The surface this minibinder covers on DNA polymerase III subunit chi, from Oxalobacter, is a patch of helix and loop where aromatic and aliphatic side chains lie among charged ones. All structures and outcomes here are computed predictions, and none is measured at the bench.

Target sequence: MTKIEFRTHIADKINYTCRWVRKAFLNAPDSRIVILSSDRNLLNRLDDALWTFSDSDFLPHAMLGDRLASRSPVLLTYDDQCEMPHHQILVNLSPAIPACYARFDRLIELVSTETADTEAGRQRYVHYRERGYALHHEMAK

Starting binder, 64 residues: MTKEEQELWDLFVEDLKKKGYEPESEPKINVTPNPSDGTKTYIVNALYDDKDGKLVQVRETFVR

Computed backbone of the complex, before any changes:
């Protein structure tokens, strides 16, 4: 059963996502991560950030559907309907419930400080709670 | 890409070839101006296979 973790009060989703992914690989170097956002502009900005966010910690990543996607430990996508090569960790940047979340061992829900995003995050939290998922919640630093 | 970006990419590829590697991905070049002296910092990234067949990221930084 998917383990669901909320990180709330995020001021900068791009910076937070990069730091979270880096920490996940430091703890478990064999991690395989899919990052989902319905906002293509946000994904493009995250792509740029992942290439450059650290001077020493290099994490290969690709867009889902790219030639190197199945070989990349980090995948970016705006499509939650297609088959994924990874099943460990899904990071959700979208306001909607990811259609594919139950196919992953862990779901990481990132919720910003923006009012509309906070409200959408609360609705997702209730959705998972009503379905009997174990939820962990922390405020981001 | 600009002519300068293409030249830097060519240098990066040549350096990788000397080490026995070919880039697997298209170039990713990020450019940051330095307002203090009018130079620019170019960060060139690509993916390649290491000797174990694992995908790895390689980076070089240039100031022009």
């Amino acid at each position: 059963m998917t383990k669901i973790e909320f990180r709330t009060h995020i001021a900068d989703k791009i910076n937070y996502t990069c730091r979270w992914v880096r920490k996940a690989f430091l703890n478990a170097p064999d991690s395989r991560i899919v990052i989902l956002s319905s906002d293509r502009n946000l994904l493009n900005r995250l792509d740029d950030a992942l290439w450059t966010f650290s001077d020493s910690d290099f994490l290969p990543h690709a867009m889902l559907g790219d030639r190197l996607a199945s070989r990349s430990p980090v995948l970016l996508t705006y499509d939650d309907q297609c088959e994924m090569p990874h099943h460990q960790i899904l990071v959700n940047l979208s306001p909607a419930i990811p259609a594919c979340y139950a196919r992953f061992d862990r779901l990481i829900e990132l919720v910003s400080t923006e009012t509309a995003d906070t409200e959408a995050g609360r609705q997702r939290y209730v959705h998972y709670r009503e379905r009997g998922y174990a939820l962990h919640h922390e405020m981001a630093k | 890409m600009t002519k300068e970006e293409q030249e830097l990419w060519d240098l990066f590829v040549e350096d990788l070839k000397k080490k026995g590697y070919e880039p697997e991905s298209e170039p990713k070049i990020n450019v940051t101006p330095n307002p203090s002296d009018g130079t620019k910092t170019y960060i060139v990234n690509a993916l390649y296979d290491d000797k174990d067949g694992k995908l790895v990221q390689v980076r070089e930084t240039f100031v022009r």

The binder meets this patch with three strands and a loop. Its Leu47, Leu55 and Gln57 together cover the target's Trp51, Phe58, Pro60 and Leu68, while its Glu24, Lys28 and Asp49 form salt bridges with target Arg67, Asp48 and Arg71, respectively. Each candidate mutates the best binder so far, called the template, and is compared with it.

Problem: What comes of changing glutamate 24 to leucine in the loop and valine 63 to isoleucine on strand 3?

Solution: Predicted affinity is higher, and both mutations enter the template. Position 24 gives up its salt bridge with target Arg67, keeps a backbone hydrogen bond to it, and gains contact with target Leu68. Position 63 has no lasting contact before or after, but neither mutation can be credited alone.

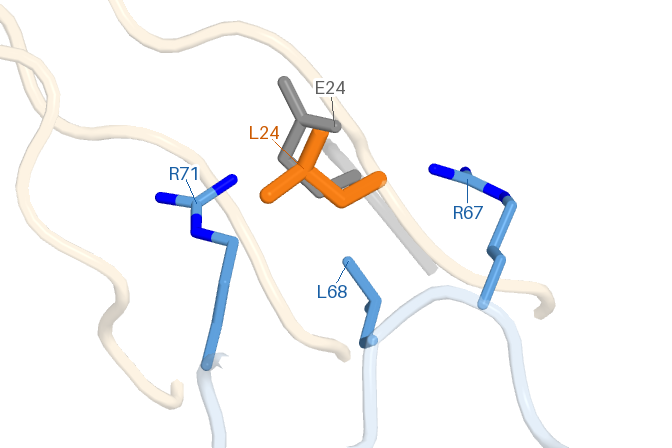
Glutamate 24 to leucine, with the old side chain gray, the new one orange, and target Arg67, Leu68 and Arg71 blue. Here and below, any dashes link polar atoms that lie close in one sampled model; the discussion ignores those that don't recur across predictions.

Problem: How does glutamine 57 to histidine, on strand 3, fare?

Solution: It underperforms in silico. Glutamine lies against target Trp51 and Phe58 and hydrogen bonds to the Trp51 backbone. A rigid ring may struggle to copy that bond, though the candidate cannot be placed reliably.

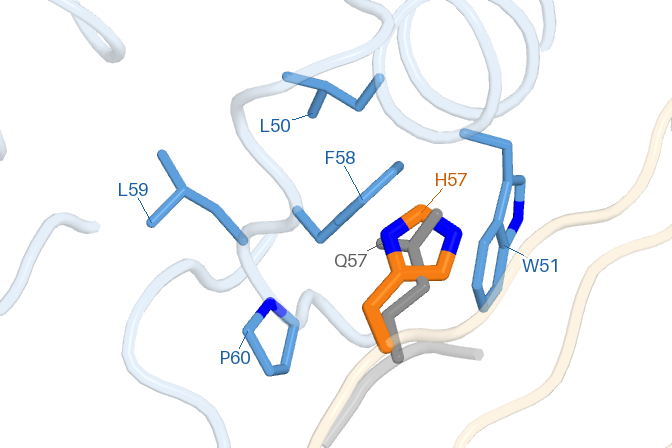
Glutamine 57 to histidine, near target Trp51, Phe58 and Pro60.

Problem: What does leucine 47 to phenylalanine do on strand 2?

Solution: It is predicted to weaken binding greatly. Leucine nestles against target Trp51, Pro60 and Leu68. The ring may be too bulky for that space, but its position is uncertain.

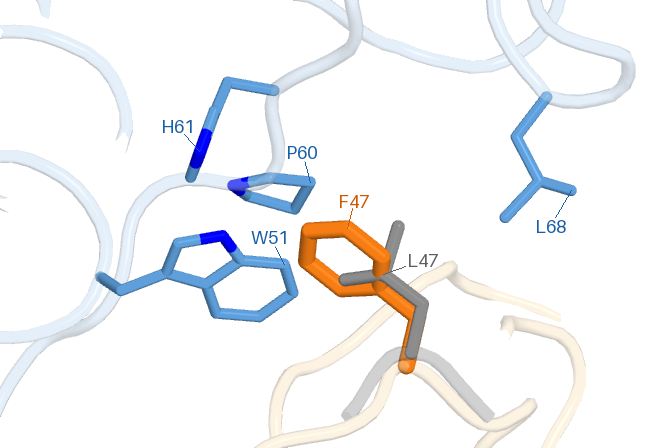
Leucine 47 to phenylalanine, among target Trp51, Pro60, His61 and Leu68.

Problem: And leucine 47 to methionine?

Solution: Predicted affinity is lower. There is no dependable model of the new contacts, but methionine is also hydrophobic, so leucine's branched shape may matter.

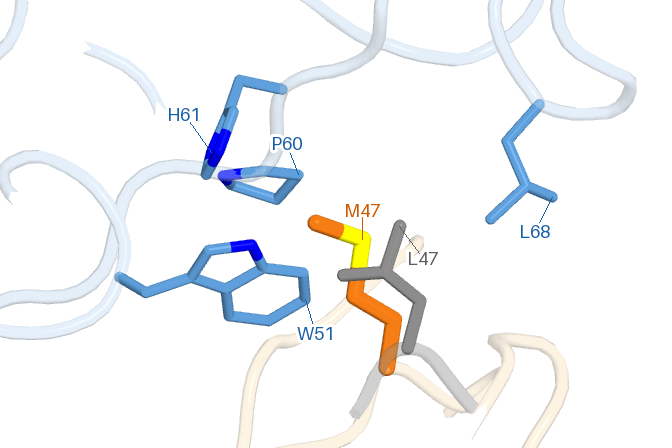
Leucine 47 to methionine, beside target Trp51, Pro60 and Leu68.

Problem: What follows from aspartate 49 to leucine, further along strand 2?

Solution: The mutation is predicted to destabilize the complex severely. Aspartate pairs with the positive charge of target Arg71, which leucine cannot do. That is a plausible cause, although the new arrangement is unclear.

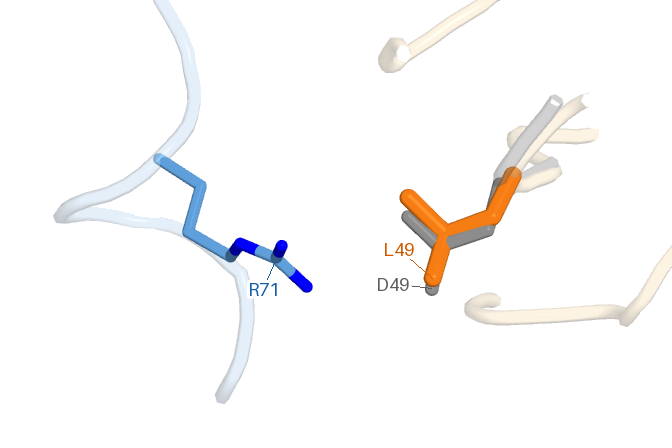
Aspartate 49 to leucine, with target Arg71.

Problem: Back in the loop, how does leucine 24 to valine compare?

Solution: The predicted effect is about neutral, and the template keeps leucine. Valine retains the backbone bond to target Arg67 but no longer reaches target Leu68. Binder Leu47 also parts from Leu68, and binder Leu55 from target Ser72, so these contacts seem to count for little here.

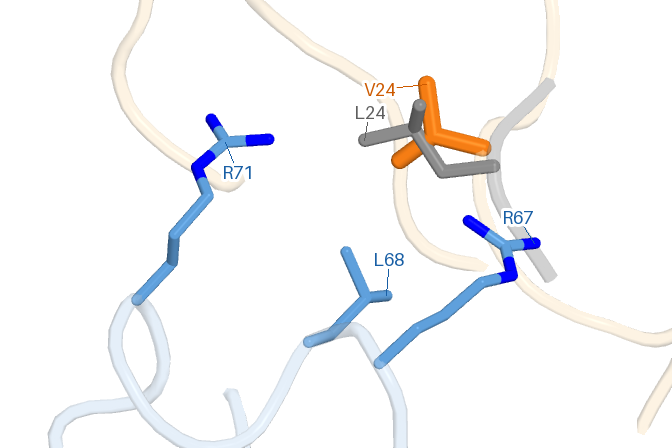
Leucine 24 to valine, near target Arg67, Leu68 and Arg71.

Problem: What about leucine 47 to valine?

Solution: This candidate underperforms in silico. Valine is branched but shorter, and may not span target Trp51, Pro60 and Leu68 as leucine does. The structure is too uncertain to confirm that.

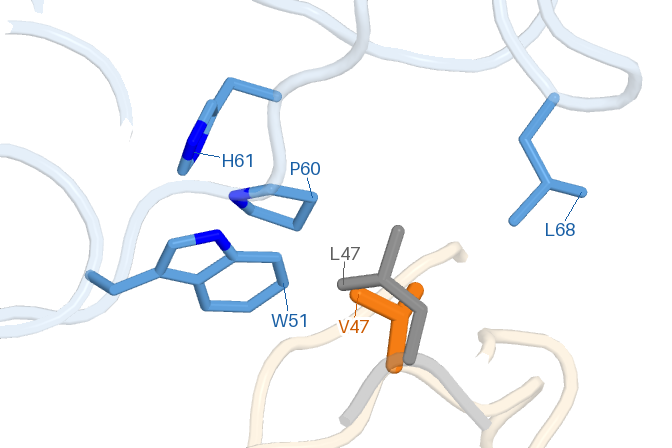
Leucine 47 to valine, with target Trp51, Pro60 and Leu68.

Problem: What is the effect of glutamine 57 to leucine?

Solution: The predicted effect is negative. Leucine could suit the target's aromatic rings, but its side chain cannot hydrogen bond to the Trp51 backbone. That loss may be the cost, though no trustworthy placement emerges.

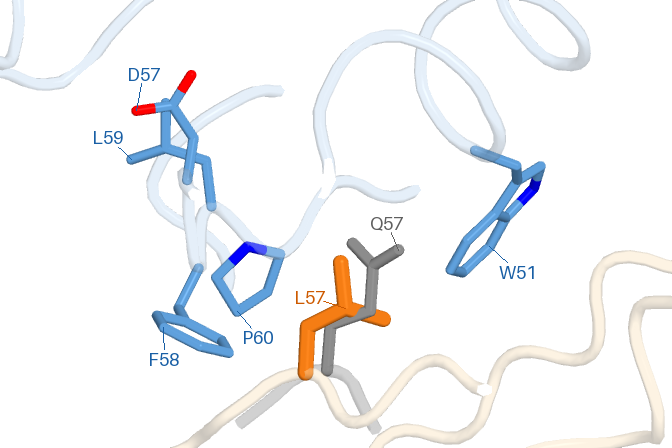
Glutamine 57 to leucine, beside target Trp51, Phe58 and Pro60.

Problem: How does the loop respond to leucine 24 to glutamine?

Solution: Predicted affinity is much higher, and this candidate becomes the template. Glutamine keeps the backbone bond to target Arg67 and the contact with target Leu68, and adds a side-chain hydrogen bond to Arg67, while binder Leu55 loses touch with target Ser72. The neutral amide probably helps by serving both neighbors, where the glutamate and leucine side chains each engage only one.

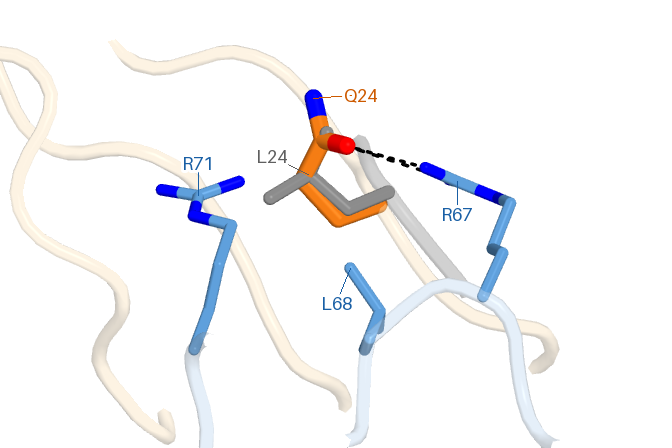
Leucine 24 to glutamine, with target Arg67, Leu68 and Arg71.

Problem: What happens with asparagine 30 to phenylalanine on strand 1, plus leucine 55 to phenylalanine on strand 3?

Solution: The pair underperforms badly in silico. Binder Asn30 only grazes target Thr52, whereas Phe30 rests on target Asp48, Trp51 and Thr52. Binder Phe55 keeps leucine's partners, target Pro60, Leu68 and Arg71. Elsewhere, the binder loses Gln24's side-chain bond to Arg67, Gly53's backbone bond to Arg71 and Leu47's contact with Leu68. The added bulk may shift the interface, and either ring could be responsible.

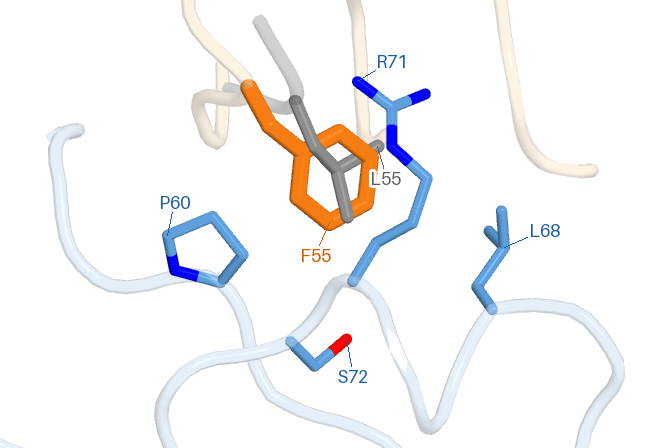
Leucine 55 to phenylalanine, among target Pro60, Leu68, Arg71 and Ser72.

Problem: With Gln24 in the template, what does leucine 47 to phenylalanine do?

Solution: Predicted affinity is far lower. Leucine's fit against target Trp51, Pro60 and Leu68 again gives way to an uncertain structure, suggesting that the altered loop makes no room for a ring.

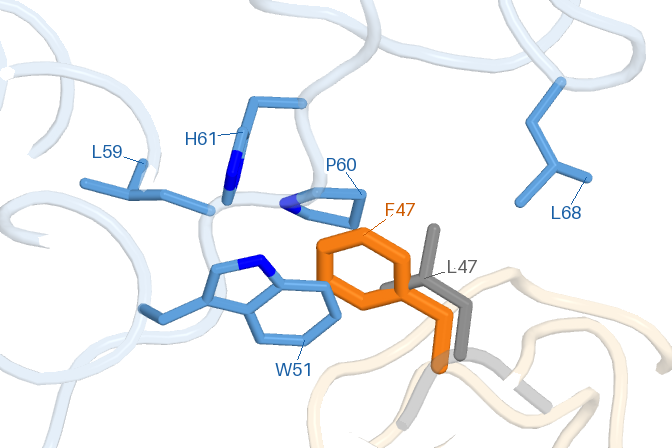
Leucine 47 to phenylalanine, near target Trp51, Leu59, Pro60 and Leu68.

Problem: And glutamine 57 to histidine on this template?

Solution: It is predicted to weaken binding sharply. Histidine lies against target Trp51 and Phe58 and also reaches Pro60, but the bond to the Trp51 backbone is gone. Extra packing apparently cannot replace it.

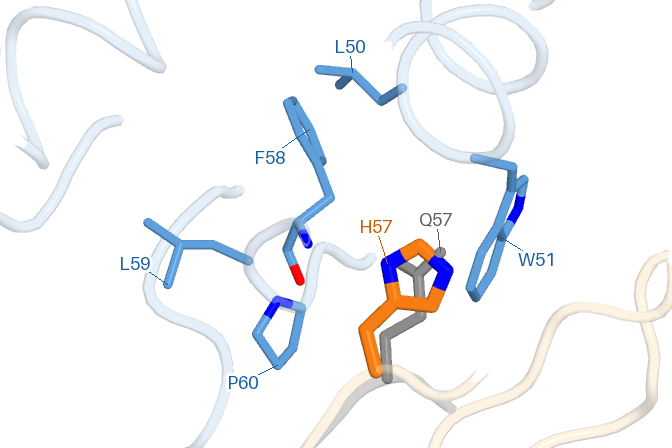
Glutamine 57 to histidine, with target Trp51, Phe58 and Pro60.

Problem: What does isoleucine 43 to leucine bring to strand 2?

Solution: It outperforms the template in silico and is carried forward. Isoleucine has no consistent contact with the target, and leucine merely brushes target Thr52. The contacts do not explain the gain.

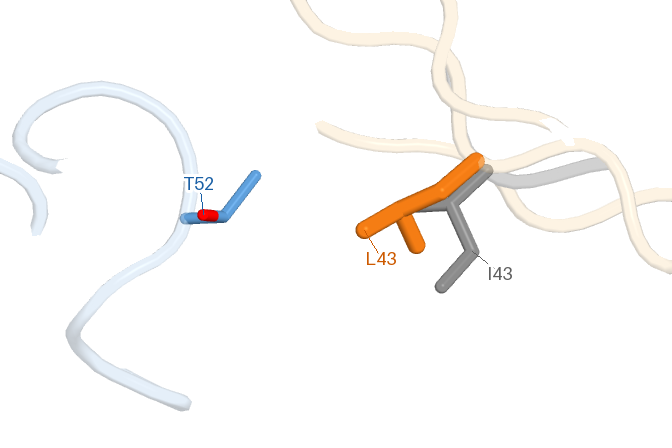
Isoleucine 43 to leucine, with target Thr52.

Problem: How does glutamate 22 to valine, in the loop, combine with glutamine 57 to phenylalanine?

Solution: The predicted effect is strongly negative. Binder Glu22 has no regular partner on the target, while phenylalanine lacks the amide that bonds to target Trp51. Position 57 is the likelier cause, but the mutations come together and the new contacts are unknown.

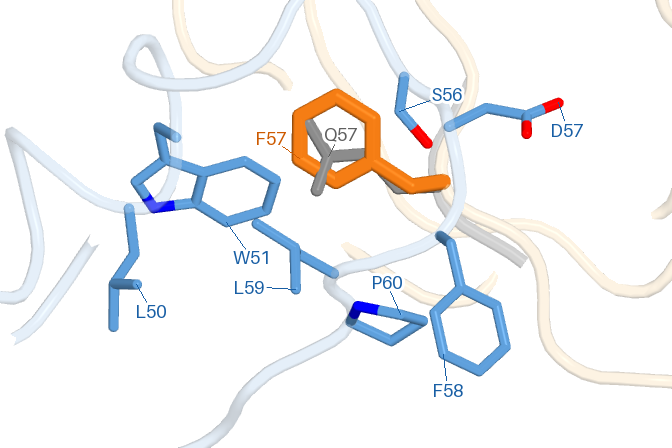
Glutamine 57 to phenylalanine, near target Trp51, Phe58 and Pro60.

Problem: What about alanine 46 to serine with leucine 47 to histidine, side by side on strand 2?

Solution: Together they are predicted to destabilize the complex greatly. Position 46 skims target Trp51 either way. Binder His47 keeps leucine's partners and adds both packing against target His61 and a hydrogen bond to its backbone. Burying a polar ring may cost more than that bond repays, though the serine could contribute.

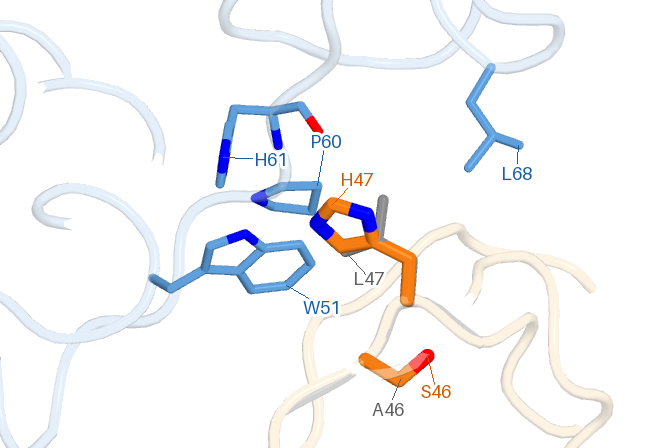
Leucine 47 to histidine and alanine 46 to serine, with target Trp51, Pro60, His61 and Leu68.

Problem: How does arginine 59 to methionine, on strand 3, fare?

Solution: Predicted affinity is lower. Arginine hydrogen bonds to the backbones of target Trp51 and Ser54 and leans on target Phe58. Methionine holds no steady contact, and binder Lys28 stops packing against target Asp48. This spot seems to need hydrogen bond donors as well as length.

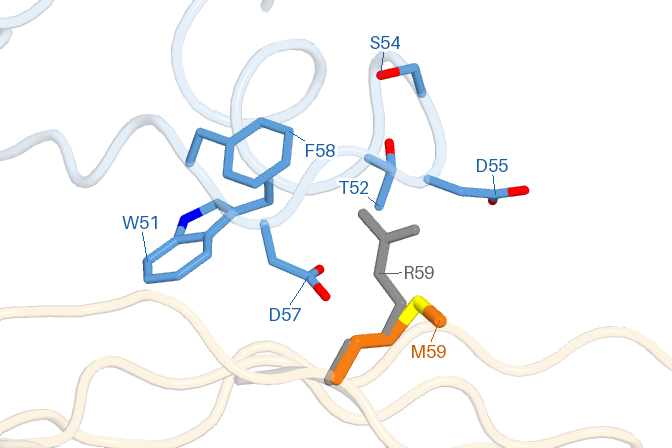
Arginine 59 to methionine, near target Trp51, Ser54 and Phe58.

Problem: What results from leucine 43 to threonine together with leucine 55 to glutamine?

Solution: The candidate underperforms by a wide margin in silico, and its binding geometry is unresolved. Binder Leu43 hardly meets target Thr52, whereas binder Leu55 covers target Pro60, Leu68 and Arg71. A polar amide may suit that largely greasy surface poorly, but the threonine cannot be ruled out.

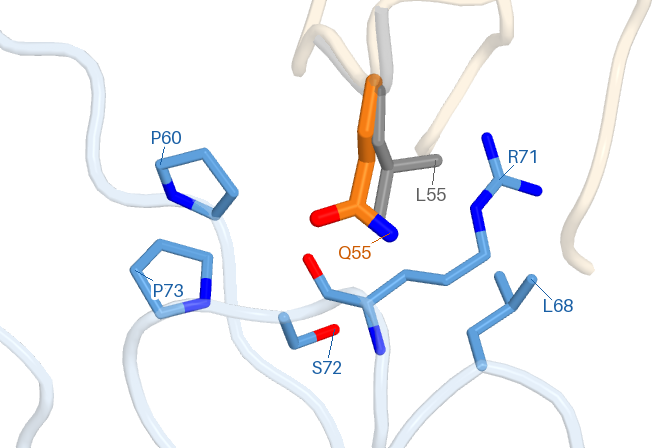
Leucine 55 to glutamine, among target Pro60, Leu68, Arg71 and Ser72.

The best design combines glutamate 24 to glutamine, isoleucine 43 to leucine and valine 63 to isoleucine. It far outperforms the starting binder in silico, and its interface is modelled with confidence.

Final sequence: MTKEEQELWDLFVEDLKKKGYEPQSEPKINVTPNPSDGTKTYLVNALYDDKDGKLVQVRETFIR

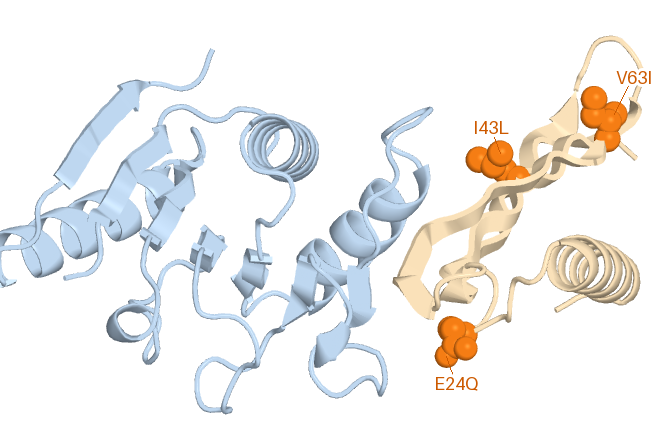
The final complex, with the target pale blue, the binder pale orange and side chains that differ from the start as orange spheres.

The predictions favor a binder that lays closely fitting hydrophobic side chains over target Trp51, Pro60 and Leu68. At binder position 47, leucine beats every replacement tried. Leucine also looks preferable at 55, though its replacements come only in pairs.

Around that center, they favor polar binder side chains with specific partners: glutamine at 24 for target Arg67, aspartate at 49 for target Arg71, and glutamine at 57 and arginine at 59 for the target's backbone. Leucine is preferred to isoleucine at 43, for unclear reasons. Binder Lys28, Asn45 and Gly53 also make contacts but are untested. The changes to avoid are rings at 47 or 57 and hydrophobic replacements at 49, 57 or 59. A side chain that touches more of this target can still lower predicted affinity, particularly when it gives up a hydrogen bond to the target's backbone.